Researcher: The target is bS20, a protein of the bacterial small ribosomal subunit. The site lies on its helices, and the binder is a nanobody.

Target: MANHKSALKRARQNEERRIRNRARKTRMKNVIRSLEEAIASNSRETALERLKMAVSVIDTTASRGVIHKNTASRKVARLSKRVNAL

Starting nanobody: EVQLVESGGGVVQPGRSLRLSCAASGFLLLPFPSHWVRQAPGKGLEWIGNIRSSGSTNYNPSLKSLVTISRDDSTNTLYLQMNSLRAEDTAIYYCARDRFGRGSGGYFEYWGKGTLVTVSS

Folding the sequences together gives this model.
Amino acid sequence: MANHKSALKRARQNEERRIRNRARKTRMKNVIRSLEEAIASNSRETALERLKMAVSVIDTTASRGVIHKNTASRKVARLSKRVNAL
Amino acid sequence: EVQLVESGGGVVQPGRSLRLSCAASGFLLLPFPSHWVRQAPGKGLEWIGNIRSSGSTNYNPSLKSLVTISRDDSTNTLYLQMNSLRAEDTAIYYCARDRFGRGSGGYFEYWGKGTLVTVSS
């Protein structure tokens, strides 16, 4: 059975992990928003640059287990299609 | 419609360098791993390497010192630089994208028609 000290350590570790995962989701949302702004501005060169960043952040978020790899693939495909249409 | 068109092949002397191109249309190369493969006469397909969205590359260990893969996102074009060419490098060279566009774990869904490189004195 875990003692008081072990339980407190696990609780702290769980909260730190929760904070990190939330931060990763926020970064992903921010890079997607930045890319969407470039798409809305019809700026293909800027959109390509931001797509590169967005793909990197989305794939990293999936590799850390914060989102499922299928979710990452769908996000990348939809964004890429929009950029290709510019 | 998705299309990949390889070019830059031809007859080249041993020891020389050659750069191949692969122009993509109908989709962006950037978000998907892009691969180079080759097929020597009478042999099976040999994987040369790939480039990921980040620009990071992986190479067949037997070819690593001889090849460089790069991508120009503005022109949607993939490149293969080959150095110190030898007779055994004679092959048809293809660019390819895998079925799911996410890695090298499956088989390739899109292929170009290939470009022939002949290394001969």

How do they meet?

Modeller: All structures and binding outcomes here are computed, not measured. Numbering runs sequentially along each chain. In the binder's CDR1 loop, L28 rests against target L48, V83 and N84, L30 against L51 and K52, and P31 against V76. In CDR3, R102 forms a salt bridge with target D59. This design is our first baseline.

Researcher: What happens with G26F in CDR1 and R102D in CDR3?

Modeller: Predicted binding is far weaker, with no reliable placement on the target. Binder G26 only grazed target N84. R102D swaps the partner of target D59 for a like charge, a plausible problem, though neither replacement is tested alone.

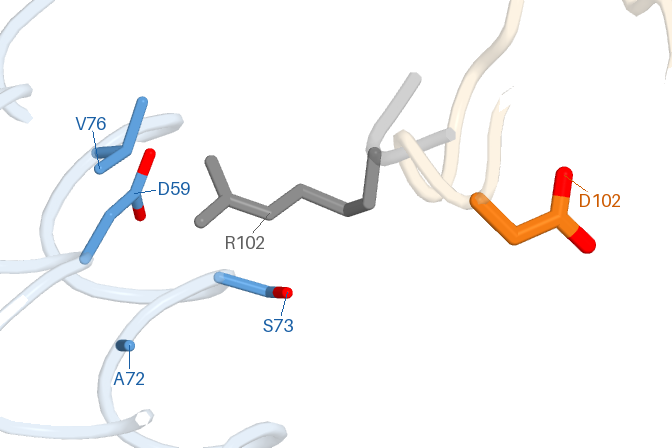
R102D near target D59 and S73, with the old side chain gray, the new orange and target residues blue. In every panel, a dashed line is a polar contact in that particular model; some don't hold up in repeat predictions, and the text doesn't count them.

Researcher: And F27H with L28H, in CDR1?

Modeller: That variant is predicted to bind much more weakly, and its docking is uncertain. Binder F27 merely brushed target N84, whereas L28 filled the hydrophobic patch around target L48 and V83. Polar histidine probably suits that patch poorly.

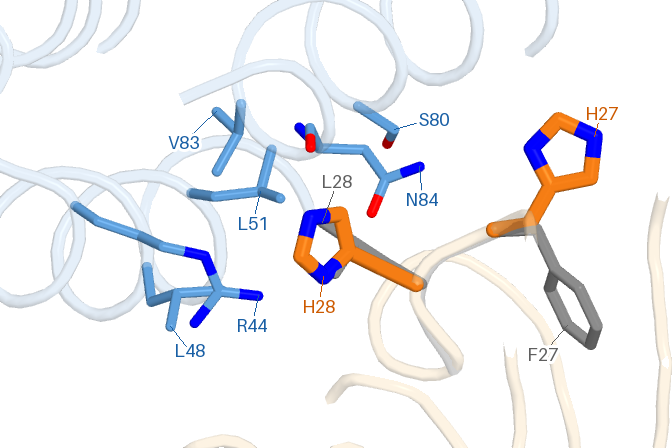
L28H and F27H beside target L48, V83 and N84.

Researcher: What about L30I and P31I, plus S53W in CDR2?

Modeller: Predicted binding is far weaker, and no dependable arrangement emerges. Binder L30 and P31 lay against the helices, with S53 just reaching target K52 and V55. Branching or added bulk might crowd this area, but no single cause is identifiable.

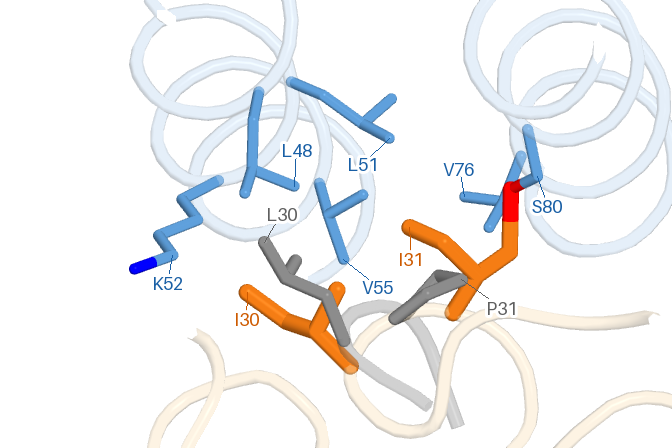
P31I and L30I among target L51, K52, V55 and V76.

Researcher: The next step pairs F27L with P31A.

Modeller: It is predicted to bind more tightly and becomes the baseline. Binder position 27 still skims target N84. Where proline pressed on target V76, alanine lightly touches V55, V76 and S80. Binder F32 now settles onto target S73, V76 and A77, perhaps because the loop has more freedom, while R102 loses its salt bridge.

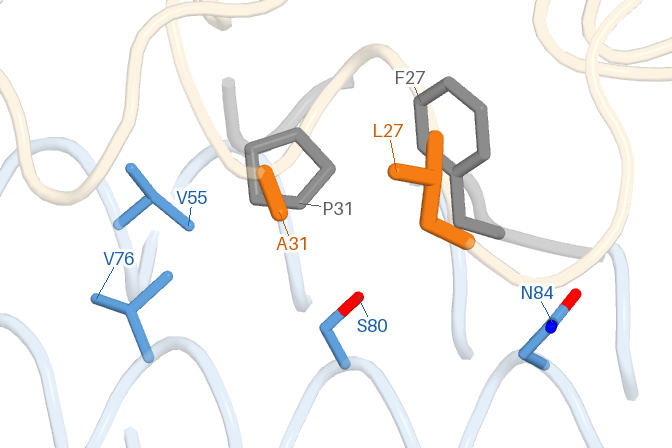
P31A and F27L with target V55, V76, S80 and N84.

Researcher: How do F100W, G101L and R102S fare in CDR3?

Modeller: Predicted binding is stronger, so all three carry forward. Binder F100 met target S73; tryptophan also covers K69 and N70. Positions 101 and 102 had no lasting contact, but L101 now lies against target D59, A72 and V76, and S102 grazes D59. Binder R52 gains a salt bridge to D59. Burying more nonpolar surface may explain the gain.

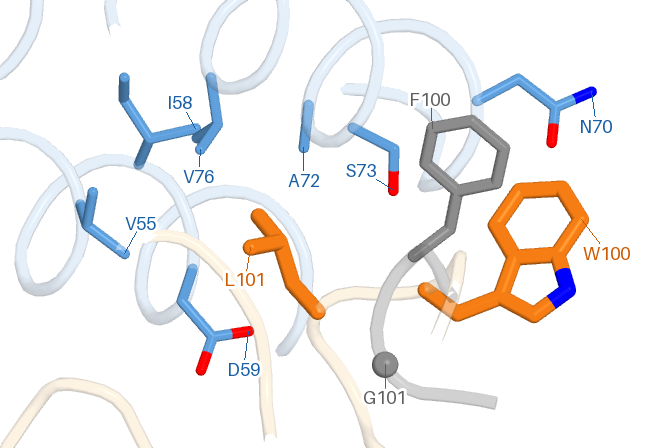
G101L and F100W near target D59, N70, A72, S73 and V76.

Researcher: Suppose L101G comes with S102F.

Modeller: The result is weaker predicted binding, and the baseline stays. Binder F102 finds target N70 and S73, but glycine only brushes S73, giving up the leucine's packing. Binder R52 loses its bridge, and W100 loses target N70. The new ring apparently cannot compensate.

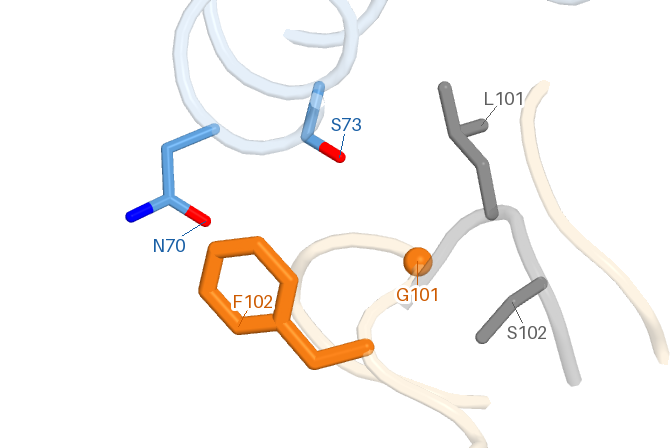
L101G and S102F beside target N70 and S73.

Researcher: And L101G with F32Y in CDR1?

Modeller: This pair is predicted to bind far more weakly. Tyrosine keeps target V76 but loses S73 and A77, glycine makes no lasting contact, and binder W100 again leaves target N70. The added hydroxyl may fit poorly, but the missing leucine confounds that reading.

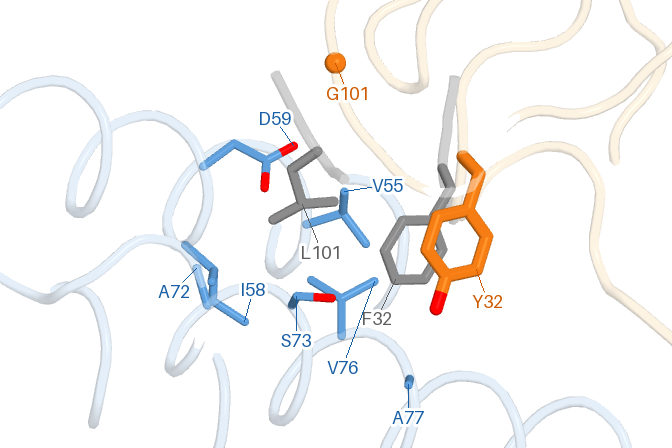
F32Y and L101G among target D59, S73, V76 and A77.

Researcher: What do L27N and L28Q do in CDR1?

Modeller: They make predicted binding much weaker, leaving the binder's position unresolved. L27 hardly touched the target, so the likelier cause is a polar amide facing target L48 and V83, echoing the histidine at binder position 28.

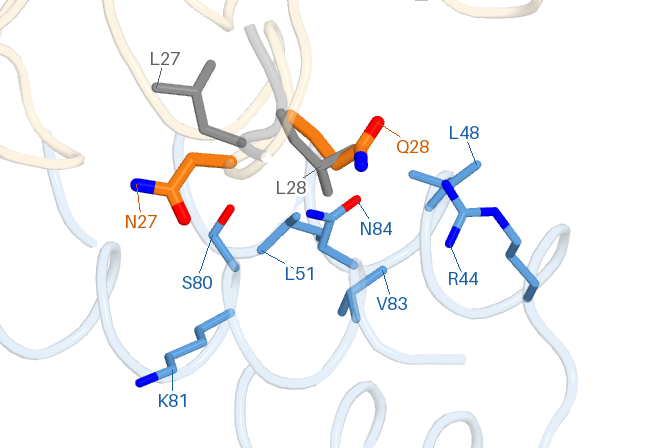
L28Q and L27N near target L48, V83 and N84.

Researcher: How about L30I in CDR1 and W100F in CDR3?

Modeller: The variant is predicted to bind more tightly and is the new baseline. Isoleucine keeps target K52 but drops L51; phenylalanine keeps K69 but drops N70 and S73. Binder R99 gains a backbone hydrogen bond to target S73, and L101 now also reaches target I58. The smaller ring may let CDR3 seat better, though either replacement could be responsible.

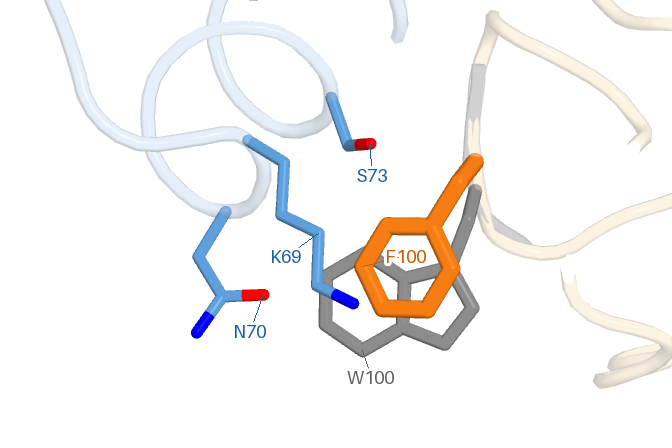
W100F beside target K69, N70 and S73.

Researcher: Next come L28M, I30L and F100L, across the same loops.

Modeller: Predicted binding is far weaker. Methionine trades target L48 for L51, and binder L30 regains L51. L100 leaves target K69 and only skims N70 and S73. Binder L101 gains packing and a backbone hydrogen bond at S73, while R99 loses its own bond. These exchanges don't readily explain so large a drop.

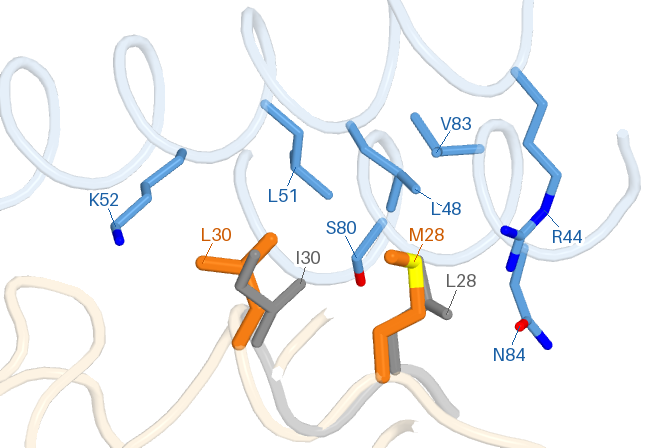
L28M and I30L among target L48, L51, K52 and V83.

Researcher: What if I30L accompanies L101G?

Modeller: That design is predicted to bind much more weakly. Binder position 30 shifts from target K52 to L51. Glycine gives up target I58, D59, A72 and V76 for a faint touch on S73. Binder F100 moves from target K69 to A77 and the R99 bond disappears, suggesting that L101 holds CDR3 in place.

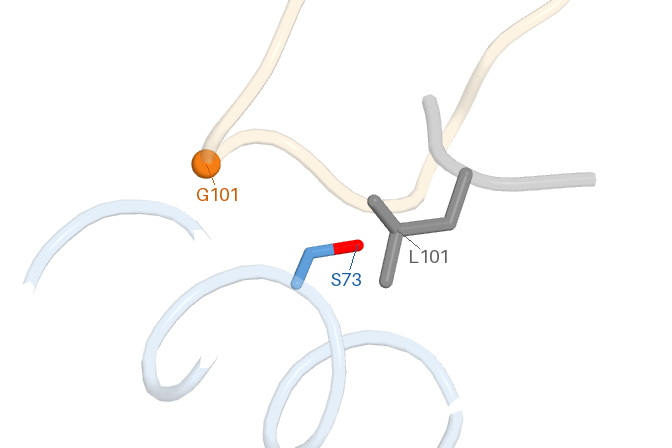
L101G near target S73.

Researcher: And A31L in CDR1 with R99Y in CDR3?

Modeller: Much weaker predicted binding follows, without a trustworthy complex. Binder A31 sat lightly against target V55, V76 and S80, where leucine may lack room. Tyrosine could also disturb the backbone hydrogen bond between binder position 99 and target S73.

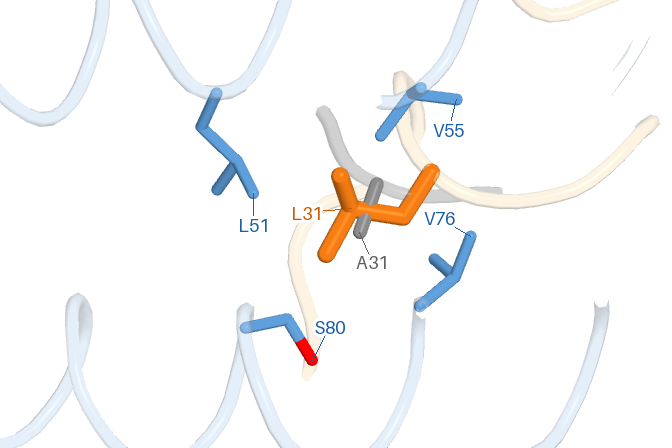
A31L among target L51, V55, V76 and S80.

Researcher: What does A31V do alongside L101G?

Modeller: Predicted binding is again far weaker, with no settled placement. Valine adds a branch where alanine may just fit, and glycine removes the side chain spanning target I58 to V76. Their effects can't be separated.

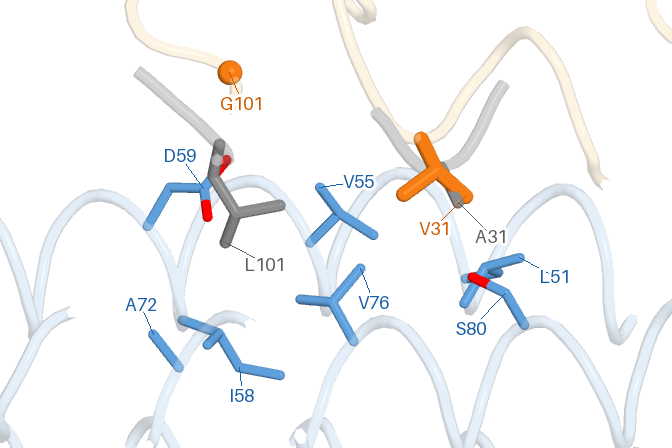
L101G and A31V with target V55, I58, A72 and V76.

Researcher: Consider F100D and L101H in CDR3.

Modeller: The nanobody is predicted to bind far more weakly. Aspartate scarcely reaches target K69, where the ring packed, despite their opposite charges. Histidine hydrogen-bonds to target D59 and contacts A72, but loses I58 and V76; binder R99's bond goes too. A polar contact seems a poor exchange for hydrophobic burial here.

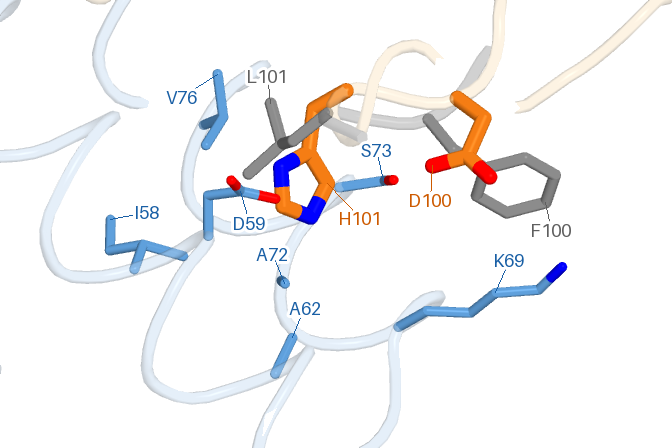
L101H and F100D near target I58, D59, K69 and A72.

Researcher: What about one replacement per loop: L27V, S54A and F100L?

Modeller: Predicted binding is weaker. Binder positions 27 and 54 still graze target N84 and K52 respectively, and framework D73 gains a salt bridge to K52. As before, L100 leaves target K69, and L101 replaces R99 in bonding to target S73. A flat ring may lie better along the lysine's carbon chain.

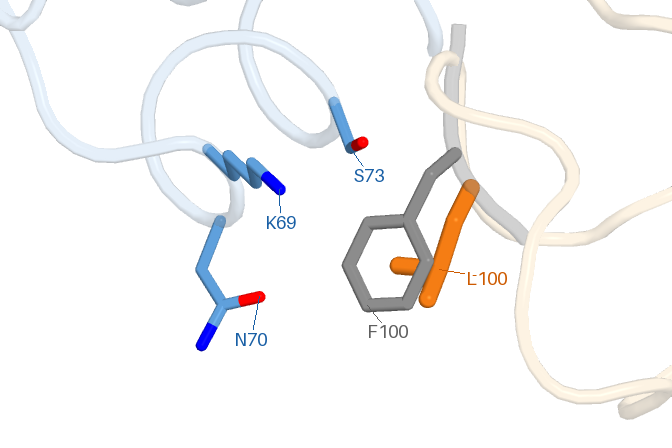
F100L beside target K69, N70 and S73.

Researcher: And histidines in CDR3, F100H and L101H?

Modeller: With both, predicted binding is much weaker. Each merely brushes target S73, abandoning the packing on K69 and around I58 and V76, and binder R99's bond is lost. These positions appear to need more hydrophobic side chains.

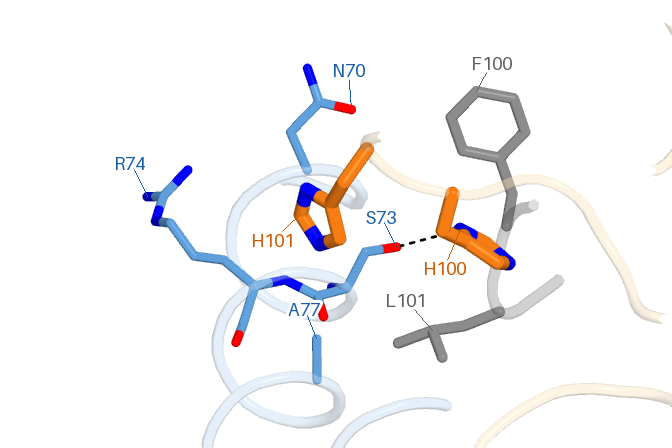
L101H and F100H near target N70, S73, R74 and A77.

Researcher: How does I30D fare with F100W?

Modeller: It is predicted to bind far more weakly, and cannot be placed reliably. Binder I30 and F100 rested on target K52 and K69. Tryptophan was tolerated in an earlier baseline, so suspicion falls on aspartate, whose charge may be costly to bury even beside lysine.

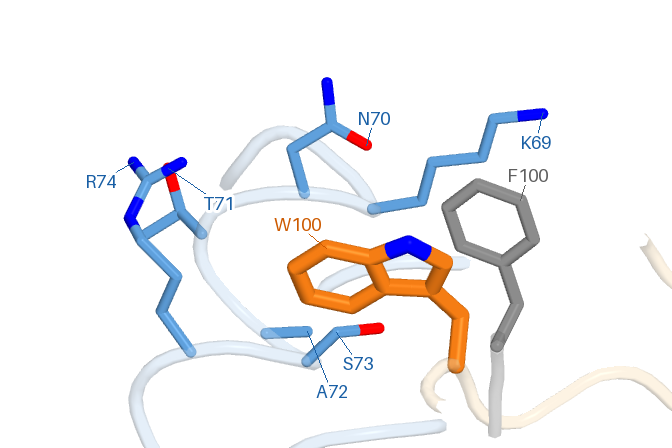
F100W with target K69, N70 and S73.

Researcher: What comes of L27F, L101G and S102R?

Modeller: Predicted binding is far weaker. Binder position 27 still skims target N84, but glycine loses the leucine's contacts, and position 102 moves from target D59 to beside K69, where arginine may be repelled. Although binder I30 gains target L51, F32 loses S73, V76 and A77.

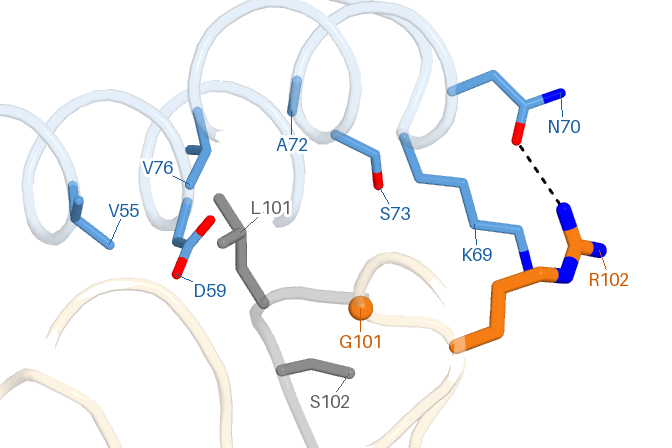
L101G and S102R among target D59, K69, A72 and V76.

Researcher: Which design is best overall?

Modeller: The baseline carrying F27L, L30I, P31A, G101L and R102S. It is predicted to bind far more tightly than the start, with a confidently modelled interface.

Its sequence: EVQLVESGGGVVQPGRSLRLSCAASGLLLIAFPSHWVRQAPGKGLEWIGNIRSSGSTNYNPSLKSLVTISRDDSTNTLYLQMNSLRAEDTAIYYCARDRFLSGSGGYFEYWGKGTLVTVSS

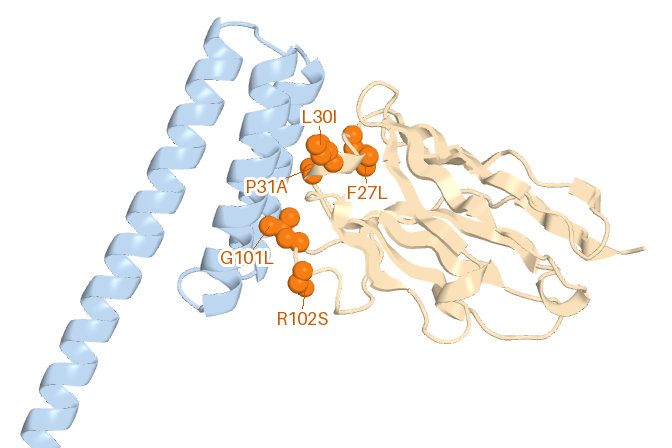
The whole final complex, with the target pale blue, the binder pale orange and side chains that differ from the start as orange spheres.

Researcher: So what does this target want from a binder?

Modeller: The predictions favor hydrophobic packing from two loops, though replacements always came in groups, so individual roles are inferred. In CDR1, that means leucine at 28 against target L48 and V83, isoleucine at 30 against K52, a small residue at 31, and phenylalanine at 32 across S73, V76 and A77. In CDR2, small S53 fits against target V55.

In CDR3, they favor phenylalanine at 100 along target K69, a backbone hydrogen bond between binder R99 and target S73, and leucine at 101 against target I58, D59, A72 and V76. Every step removing that leucine has weaker predicted binding. The predictions also argue against polar side chains at binder positions 28, 30, 100 and 101, added bulk at 31, and like charges beside target D59 or K69.